The site to be bound poses a mixed chemical problem. A tryptophan, a leucine and adjacent glycines offer greasy surface and bare backbone, while acidic and basic side chains lie close by, so a binder has to cover the nonpolar part without stranding polar groups away from water. The target is a DUF4926 domain-containing protein from Solirubrobacter, possibly just one domain of it, and the binder is an antibody Fv.

Target sequence: MPPLPREGADVTIVWLGGTEQGVIERLEDGGRAAVVVTEAGEVLRFVLMASADYLTVDRSARLRL

Starting Fv: VH: QVQLVQSGAEMKKPGASVKVSCKASGYTFTDDDMHWVRQAPGQGLEWMGWINPDLGITNYAQKFQDWVTMTRDTSINTAYMELRLRSDDTAVYYCARIAVDPNGEVSADWGQGTLVTVSS VL: DIQMTQSPSFLSASVGDRVTITCRASQGIRNHLAWYQQKPGKAPKLLIYAASSLQRGVPSRFGGSGSGTEFTLTISSLQPEDFATYYCQQLYRGPYTFGPGTKVEIK

Structure prediction before any mutation:
């Protein structure tokens, strides 16, 4: 079981094409989802997958905690 | 060393299906999505979709949504792309692993390509 | 879907020339752009990721720049082995579309 991420934490968002910095604005579903604001101001929702990775629903991006 | 080895060339008629295999080695097969890309003769690259080999989850380009099925067999580290063929589907079909490491470095490893010829 | 365009579609150049190829996205993709080289009968080879980062083993004469919607690939001094077709690909959101390609031919 990976440790839960925390609200306000700095995270790296990993896309296929590169990385971006972001901040966890809030957690949802008991930490099974994280809402992240990217450095570009985009709001993304990451969901904890069976692989224990947090990914967007379309899997275009994942969090590095 | 990452290798993606694809099945051999196919000759088909419109209405038939083709199933192209892509056997992976040199990395943990379930760690990275497998992408399928095609290239018609003399034309550019066209992204078809990906499969996550761990969960079997797929994402297809809308053009292929009702025509392609991507699967995998994790026991033999092999991904499959099955396509119901029409006359304009003649192309070289590639599998590709596109991966991002923990430092944000992107790598791309491609199969050798599989020519599928559709003739009536 | 994010559409990618490239210009020029083809160019004719001599060994030693500086070559610039542009790629444009229909919407912002930040720096999530890759450049590939493809020679006839071969699979594409990744040259540049994250718009400007050279893949390991790629000669330093290749350079990439841009962000948002407009990107360039530059070959500072064209070599005989650089005659090929070059593709951009956006890696920001699926479908991960390619540009139509730029063929670089010997003059």

All structures and binding outcomes here come from computation, and none has been measured. Binder residues are marked VH or VL and numbered sequentially along each chain, not by an antibody scheme; unmarked residues are the target's. Each step mutates the incumbent, the best design so far. At first that is the starting Fv, which has no reliable placement on the target and so no contacts to describe.

## Step 1: VL position 30

The mutation is R to K at position 30 of VL, in CDR-L1. With lysine, the binder is predicted to hold the target much as before. The positive charge is conserved, the placement stays uncertain, and the incumbent stands.

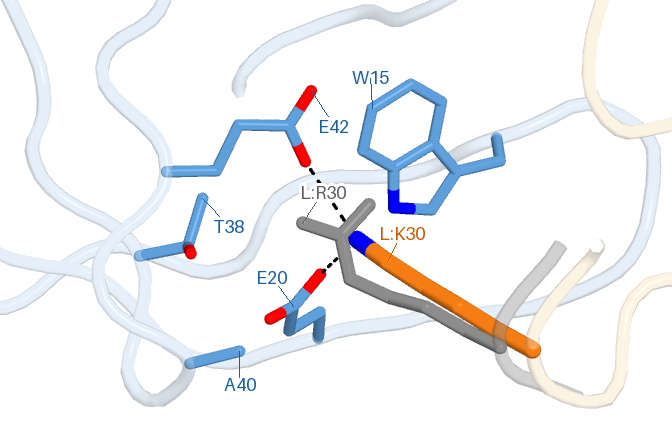
R to K at VL position 30, with the old side chain gray, the new one orange, and target W15, E20, T38, A40 and E42 blue. These views use one predicted model apiece and draw its polar contacts as dashes; a bond that most other predictions lack is treated as absent in the text.

## Step 2: VH position 103

This step changes N to R at position 103 of VH, in CDR-H3. The predicted outcome for engagement of the target is essentially no change. The long, charged side chain finds no lasting partner on the target and is not kept.

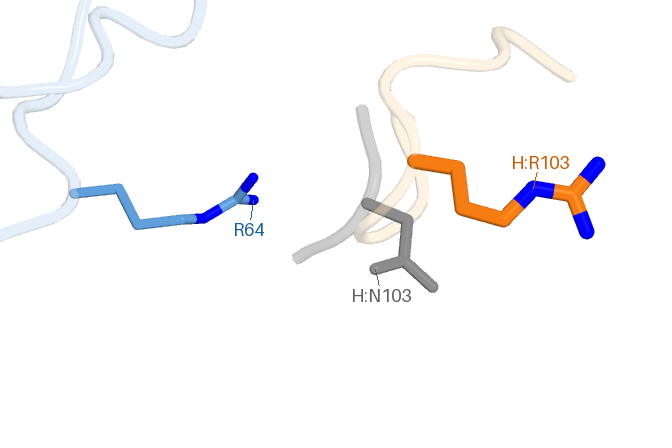
N to R at VH position 103, shown with target R64.

## Step 3: VH position 102

Next door, P to L at position 102 of VH removes a ring that constrains the backbone. The computed verdict is inconsequential. The binder still has no settled position, and proline stays.

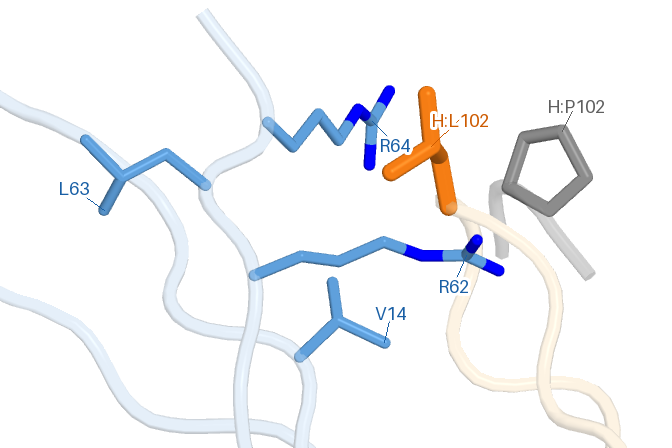
P to L at VH position 102, with target V14, R62, L63 and R64.

## Step 4: VL position 96

Y to T at position 96 of VL replaces an aromatic residue in CDR-L3 with a small polar one. With threonine, the binder is expected to bind less avidly, so tyrosine stays. The lost ring may matter, but neither design docks reliably enough to show how.

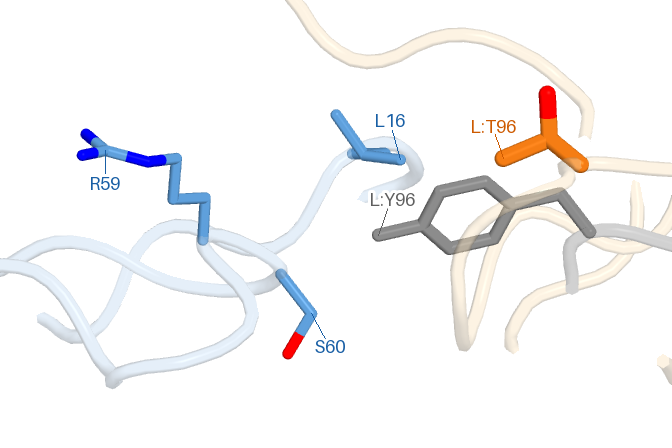
Y to T at VL position 96, with target L16, R59 and S60.

## Step 5: VH position 100

V to Y at position 100 of VH puts a large aromatic group into CDR-H3. The modelled effect on engagement is negligible. The added surface does not settle the binder's placement, and valine remains.

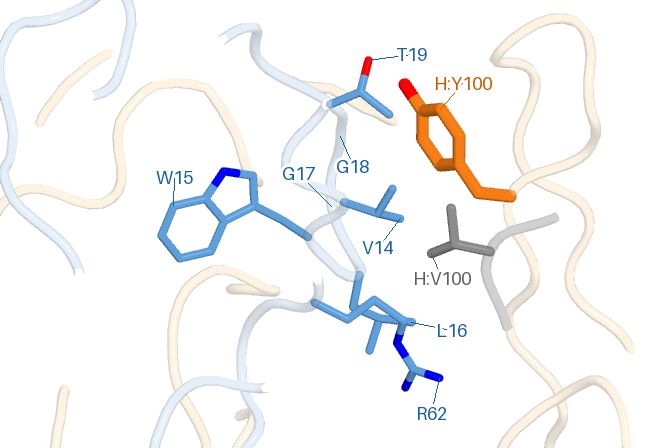
V to Y at VH position 100, with target V14 through T19 and R62.

## Step 6: VH position 102

P to V at position 102 of VH trades the CDR-H3 proline for a small branched side chain. The predicted verdict is neutral, and the incumbent is unchanged. Docking remains uncertain, as with leucine, which suggests that proline's rigidity is not the main obstacle.

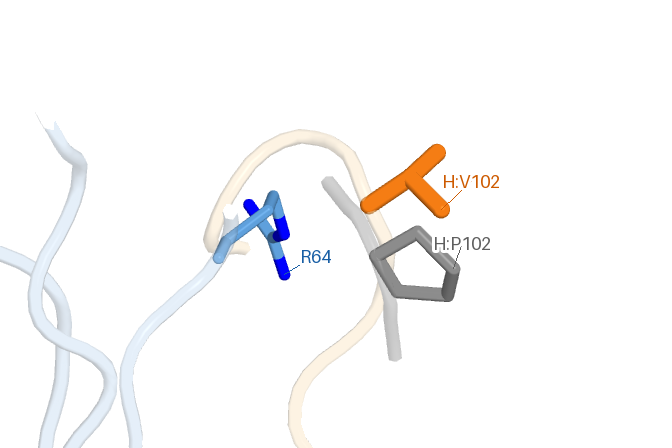
P to V at VH position 102, with target R64.

## Step 7: VH position 103

N to G at position 103 of VH removes the side chain and loosens CDR-H3. With glycine, the model suggests, the binder may well bind about as before. Like arginine, glycine makes no persistent contact with the target, and asparagine is retained.

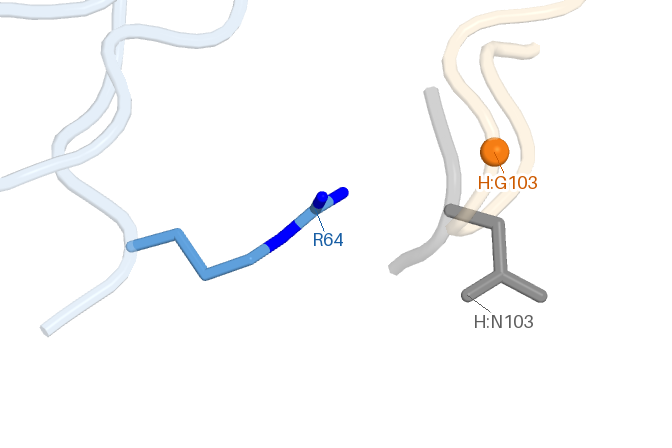
N to G at VH position 103, with target R64.

## Step 8: VL position 33

The mutation is L to Y at position 33 of VL, in CDR-L1. Predicted engagement is about the same, so leucine stays. No dependable complex emerges; in antibodies this position usually faces into the domain, which may explain the indifference.

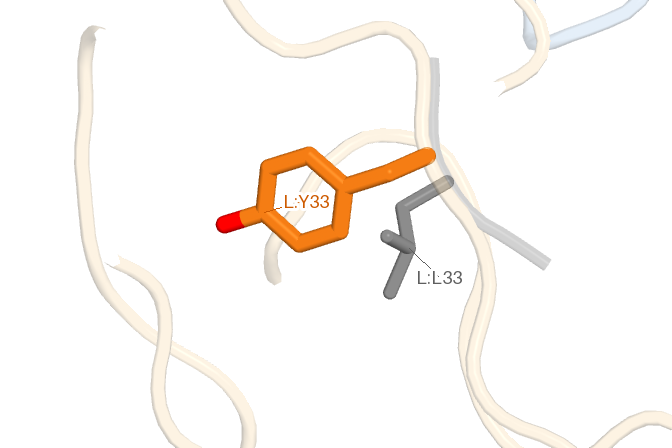
L to Y at VL position 33, with no target residue near enough to draw.

## Step 9: VL position 96

Y to V at position 96 of VL puts a small nonpolar residue into CDR-L3. The computed verdict is detrimental, and the variant is dropped. Its placement is unresolved, but since valine and threonine are alike in shape and both lose, a short branched side chain seems a poor substitute whatever its polarity.

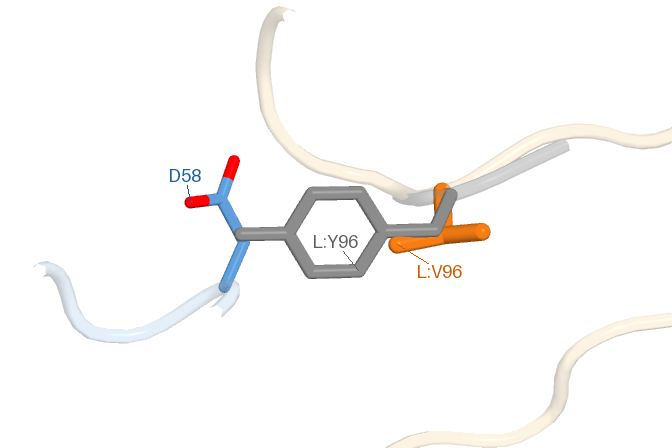
Y to V at VL position 96, with the old binder laid onto the new pose and target D58 drawn.

## Step 10: VH position 104

G to D at position 104 of VH adds an acidic side chain to CDR-H3. With aspartate, the binder is predicted to bind more avidly, and this variant becomes the incumbent.

The complex now has a definable arrangement, in which VH D104 rests against T19 and forms a salt bridge with R64. Pairing a carboxylate with arginine plausibly anchors the loop, and giving up glycine's flexibility may help too.

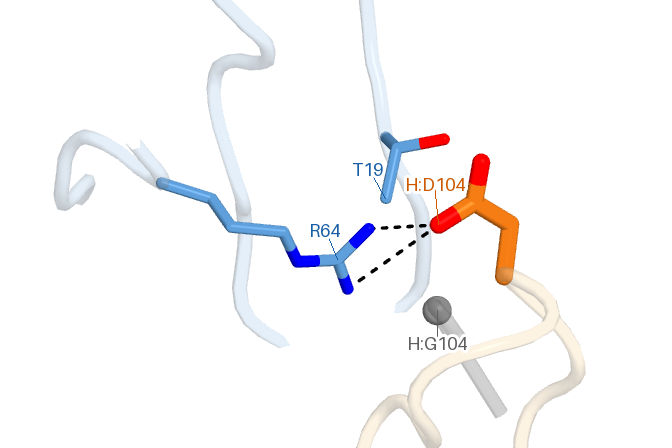
G to D at VH position 104, with target T19 and R64.

## Step 11: VH position 101

The mutation is D to Y at position 101 of VH, a CDR-H3 residue whose backbone hydrogen-bonds to R64. The predicted outcome for engagement is a loss, so aspartate stays.

The backbone bond survives, but VH V100 parts from G18 and VH V106 from G17. The bulky ring, or the missing charge, probably reshapes the loop and moves its neighbours off the target.

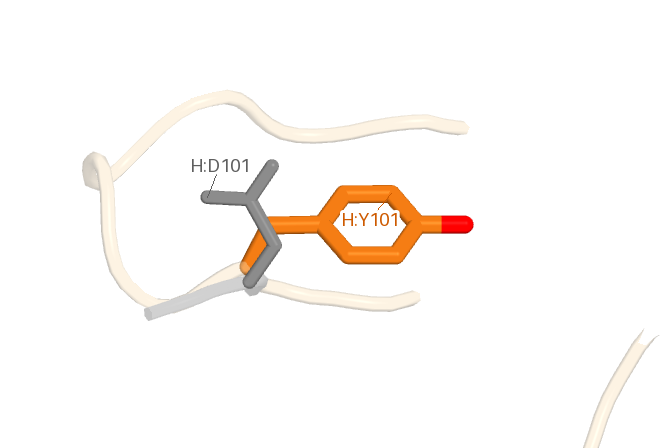
D to Y at VH position 101, with no target residue close enough to appear.

## Step 12: VL position 32

This step changes H to Y at position 32 of VL, where the CDR-L1 histidine lies against W15. The computed verdict is strongly beneficial, and the variant takes over as incumbent.

VL Y32 covers G17 and G18 as well as W15. Nearby, VL L91 gains a backbone-to-backbone hydrogen bond with G17, VL R93 meets W15, and VH V100 exchanges contact with G18 for L16. Glycines leave their backbone open to a flat ring, so tyrosine likely fits this patch closely and helps seat the surrounding loops.

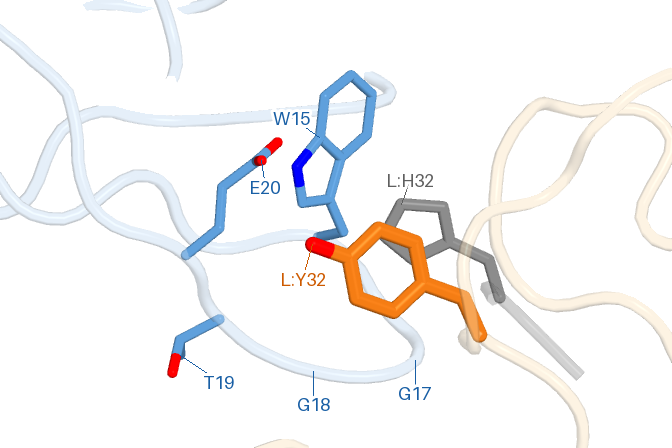
H to Y at VL position 32, with target W15 and G17 through E20.

## Step 13: VL position 96

Y to F at position 96 of VL removes only the hydroxyl from a ring that touches L16. With phenylalanine, the binder is expected to bind far less avidly, and the incumbent stands.

The ring still meets L16, but the backbone of VL G94 loses its hydrogen bond to S60, while VH N59 gains one to R59. The hydroxyl may help position CDR-L3, though it shows no bond of its own to the target. Together with threonine and valine, this suggests that the whole tyrosine is needed.

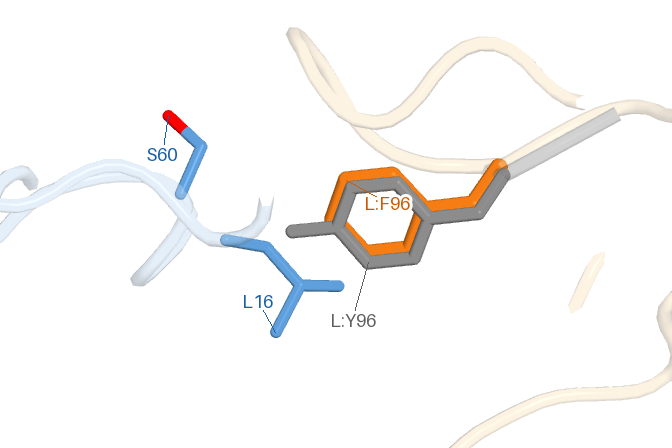
Y to F at VL position 96, with target L16 and S60.

## Step 14: VL position 32

Y to S at position 32 of VL keeps a hydroxyl but removes the ring that spans W15, G17 and G18. The modelled outcome for engagement is a large loss, so tyrosine stays. The binder can no longer be placed with confidence, presumably because serine is too short to cover this patch.

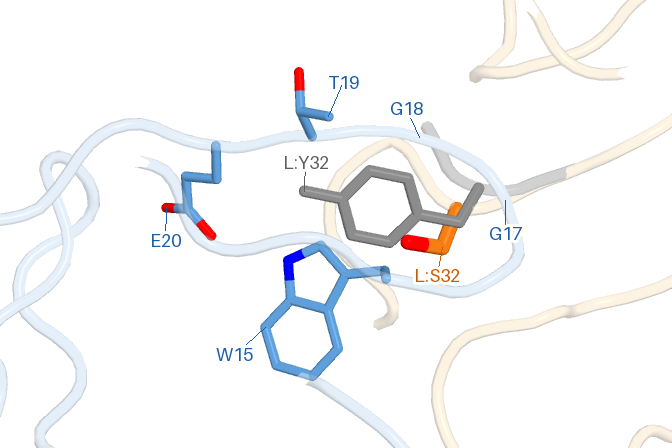
Y to S at VL position 32, with target W15 and G17 through E20.

## Step 15: VH position 100

The mutation is V to L at position 100 of VH, where valine contacts V14 and L16. The predicted verdict is beneficial, and leucine is carried forward in the incumbent.

VH L100 sits against G18 instead. VL Y32 gains a hydrogen bond to the backbone of T19, while VH D104 loses its hydrogen bond to that residue. Leucine's longer reach may let the interface settle more favorably. Size alone is a doubtful explanation, since tyrosine made no real difference here, although it was tried in the starting Fv.

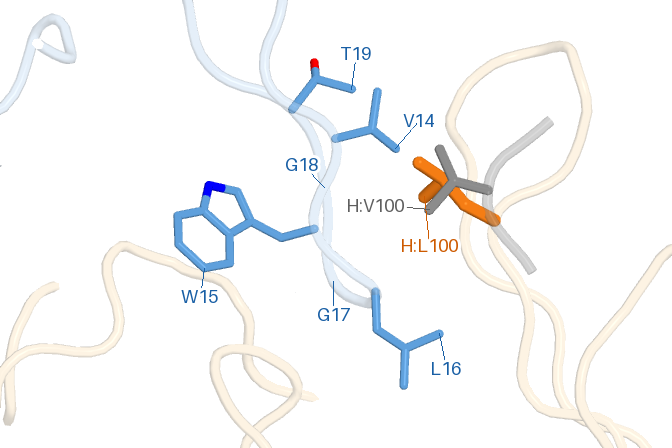
V to L at VH position 100, with target V14 through T19.

## Step 16: VL position 32

Y to H at position 32 of VL restores the original residue, replacing a tyrosine that covers W15, G17 and G18 and bonds to the T19 backbone. With histidine, the binder is predicted to bind much less avidly, and the reversion is discarded.

Histidine touches the same patch but lacks the bond to T19, and VH N59 loses its bond to the D58 backbone. Tyrosine already led in step 12 without the T19 bond, so its larger ring and the reach of its hydroxyl probably both contribute.

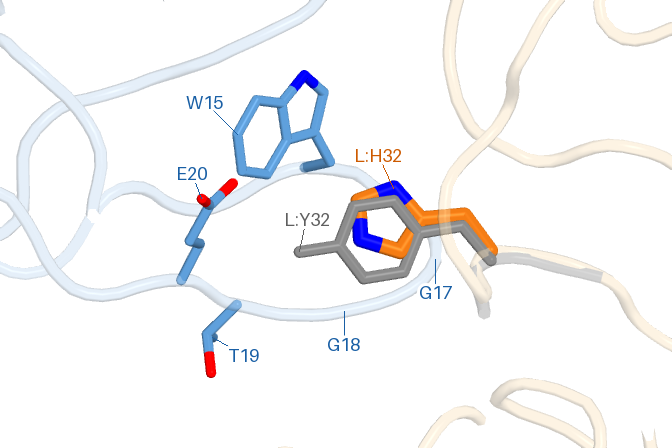
Y to H at VL position 32, with target W15 and G17 through E20.

## Step 17: VH position 98

This step changes I to K at position 98 of VH, a CDR-H3 residue lying against L16. The computed outcome for engagement is a steep loss, and isoleucine remains.

Lysine still reaches L16, so the contacts do not explain the result. A likely cost is drawing a charged amine out of water into nonpolar surroundings with no partner.

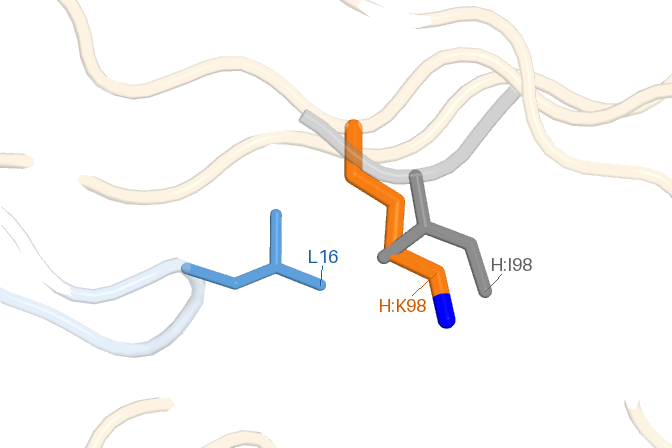
I to K at VH position 98, with target L16.

## Step 18: VH position 59

The mutation is N to L at position 59 of VH, in CDR-H2, where asparagine hydrogen-bonds to the backbone of D58. The modelled verdict is inconsequential, and the incumbent is kept. Leucine only grazes D58, which suggests that the bond adds little, perhaps because water can replace it.

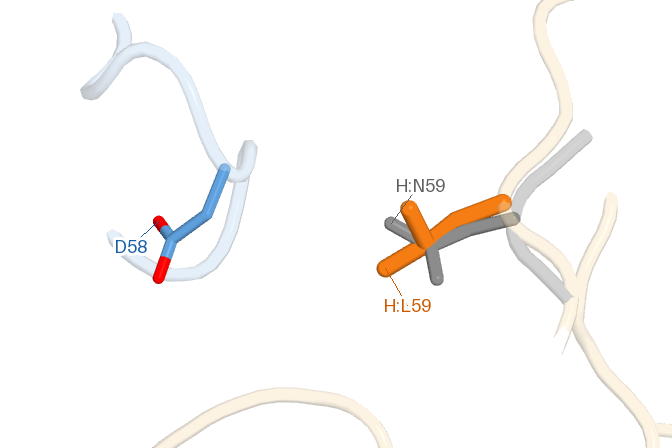
N to L at VH position 59, with target D58.

## The resulting design

The best design carries G to D at position 104 of VH, H to Y at position 32 of VL, and V to L at position 100 of VH. It is predicted to bind far better than the starting Fv, and its interface is modelled with confidence.

Final Fv: VH: QVQLVQSGAEMKKPGASVKVSCKASGYTFTDDDMHWVRQAPGQGLEWMGWINPDLGITNYAQKFQDWVTMTRDTSINTAYMELRLRSDDTAVYYCARIALDPNDEVSADWGQGTLVTVSS VL: DIQMTQSPSFLSASVGDRVTITCRASQGIRNYLAWYQQKPGKAPKLLIYAASSLQRGVPSRFGGSGSGTEFTLTISSLQPEDFATYYCQQLYRGPYTFGPGTKVEIK

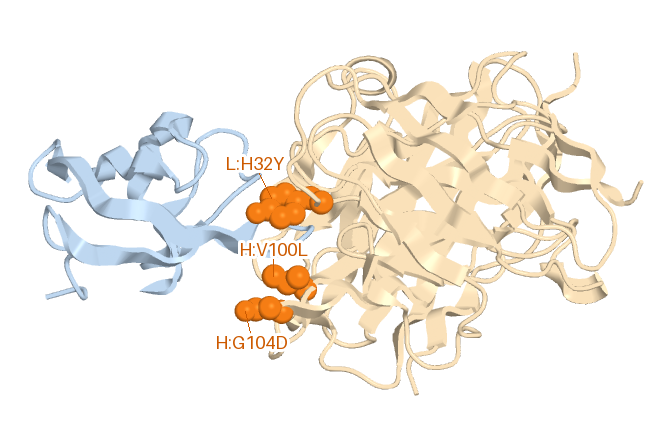
The whole final complex, with the target pale blue, the binder pale orange, and side chains that differ from the start as orange spheres.

## What this target wants

The predictions favor close cover of the stretch from W15 to T19. Tyrosine at VL 32 lies across W15 and the glycines and bonds to the T19 backbone. VH I98, VL L91 and VL Y96 surround L16 with aliphatic and aromatic surface, and VL L91 also pairs its backbone with G17. At the glycines, VH V106 meets G17 and VH L100, preferred over valine, meets G18.

Around this core, the predictions favor complementary charge, most clearly aspartate at VH 104 opposite R64. In the final model VL R30 forms salt bridges with E20 and E42, VL Y92 and VL R93 engage both W15 and E42, the VL G94 backbone bonds to S60, and VH W50 and VH I57 lie against R59. No step isolates the worth of these further contacts in the settled complex.

The changes to avoid, on these predictions, are histidine or serine at VL 32, any of the tried replacements for VL Y96 (even phenylalanine), lysine at VH 98 beside L16, and tyrosine in place of VH D101. VH 59 tolerates leucine. The mutations at VH 102, VH 103, VL 30 and VL 33 also look neutral, but they were tried only before the binder had a reliable placement, so that tolerance may not carry over.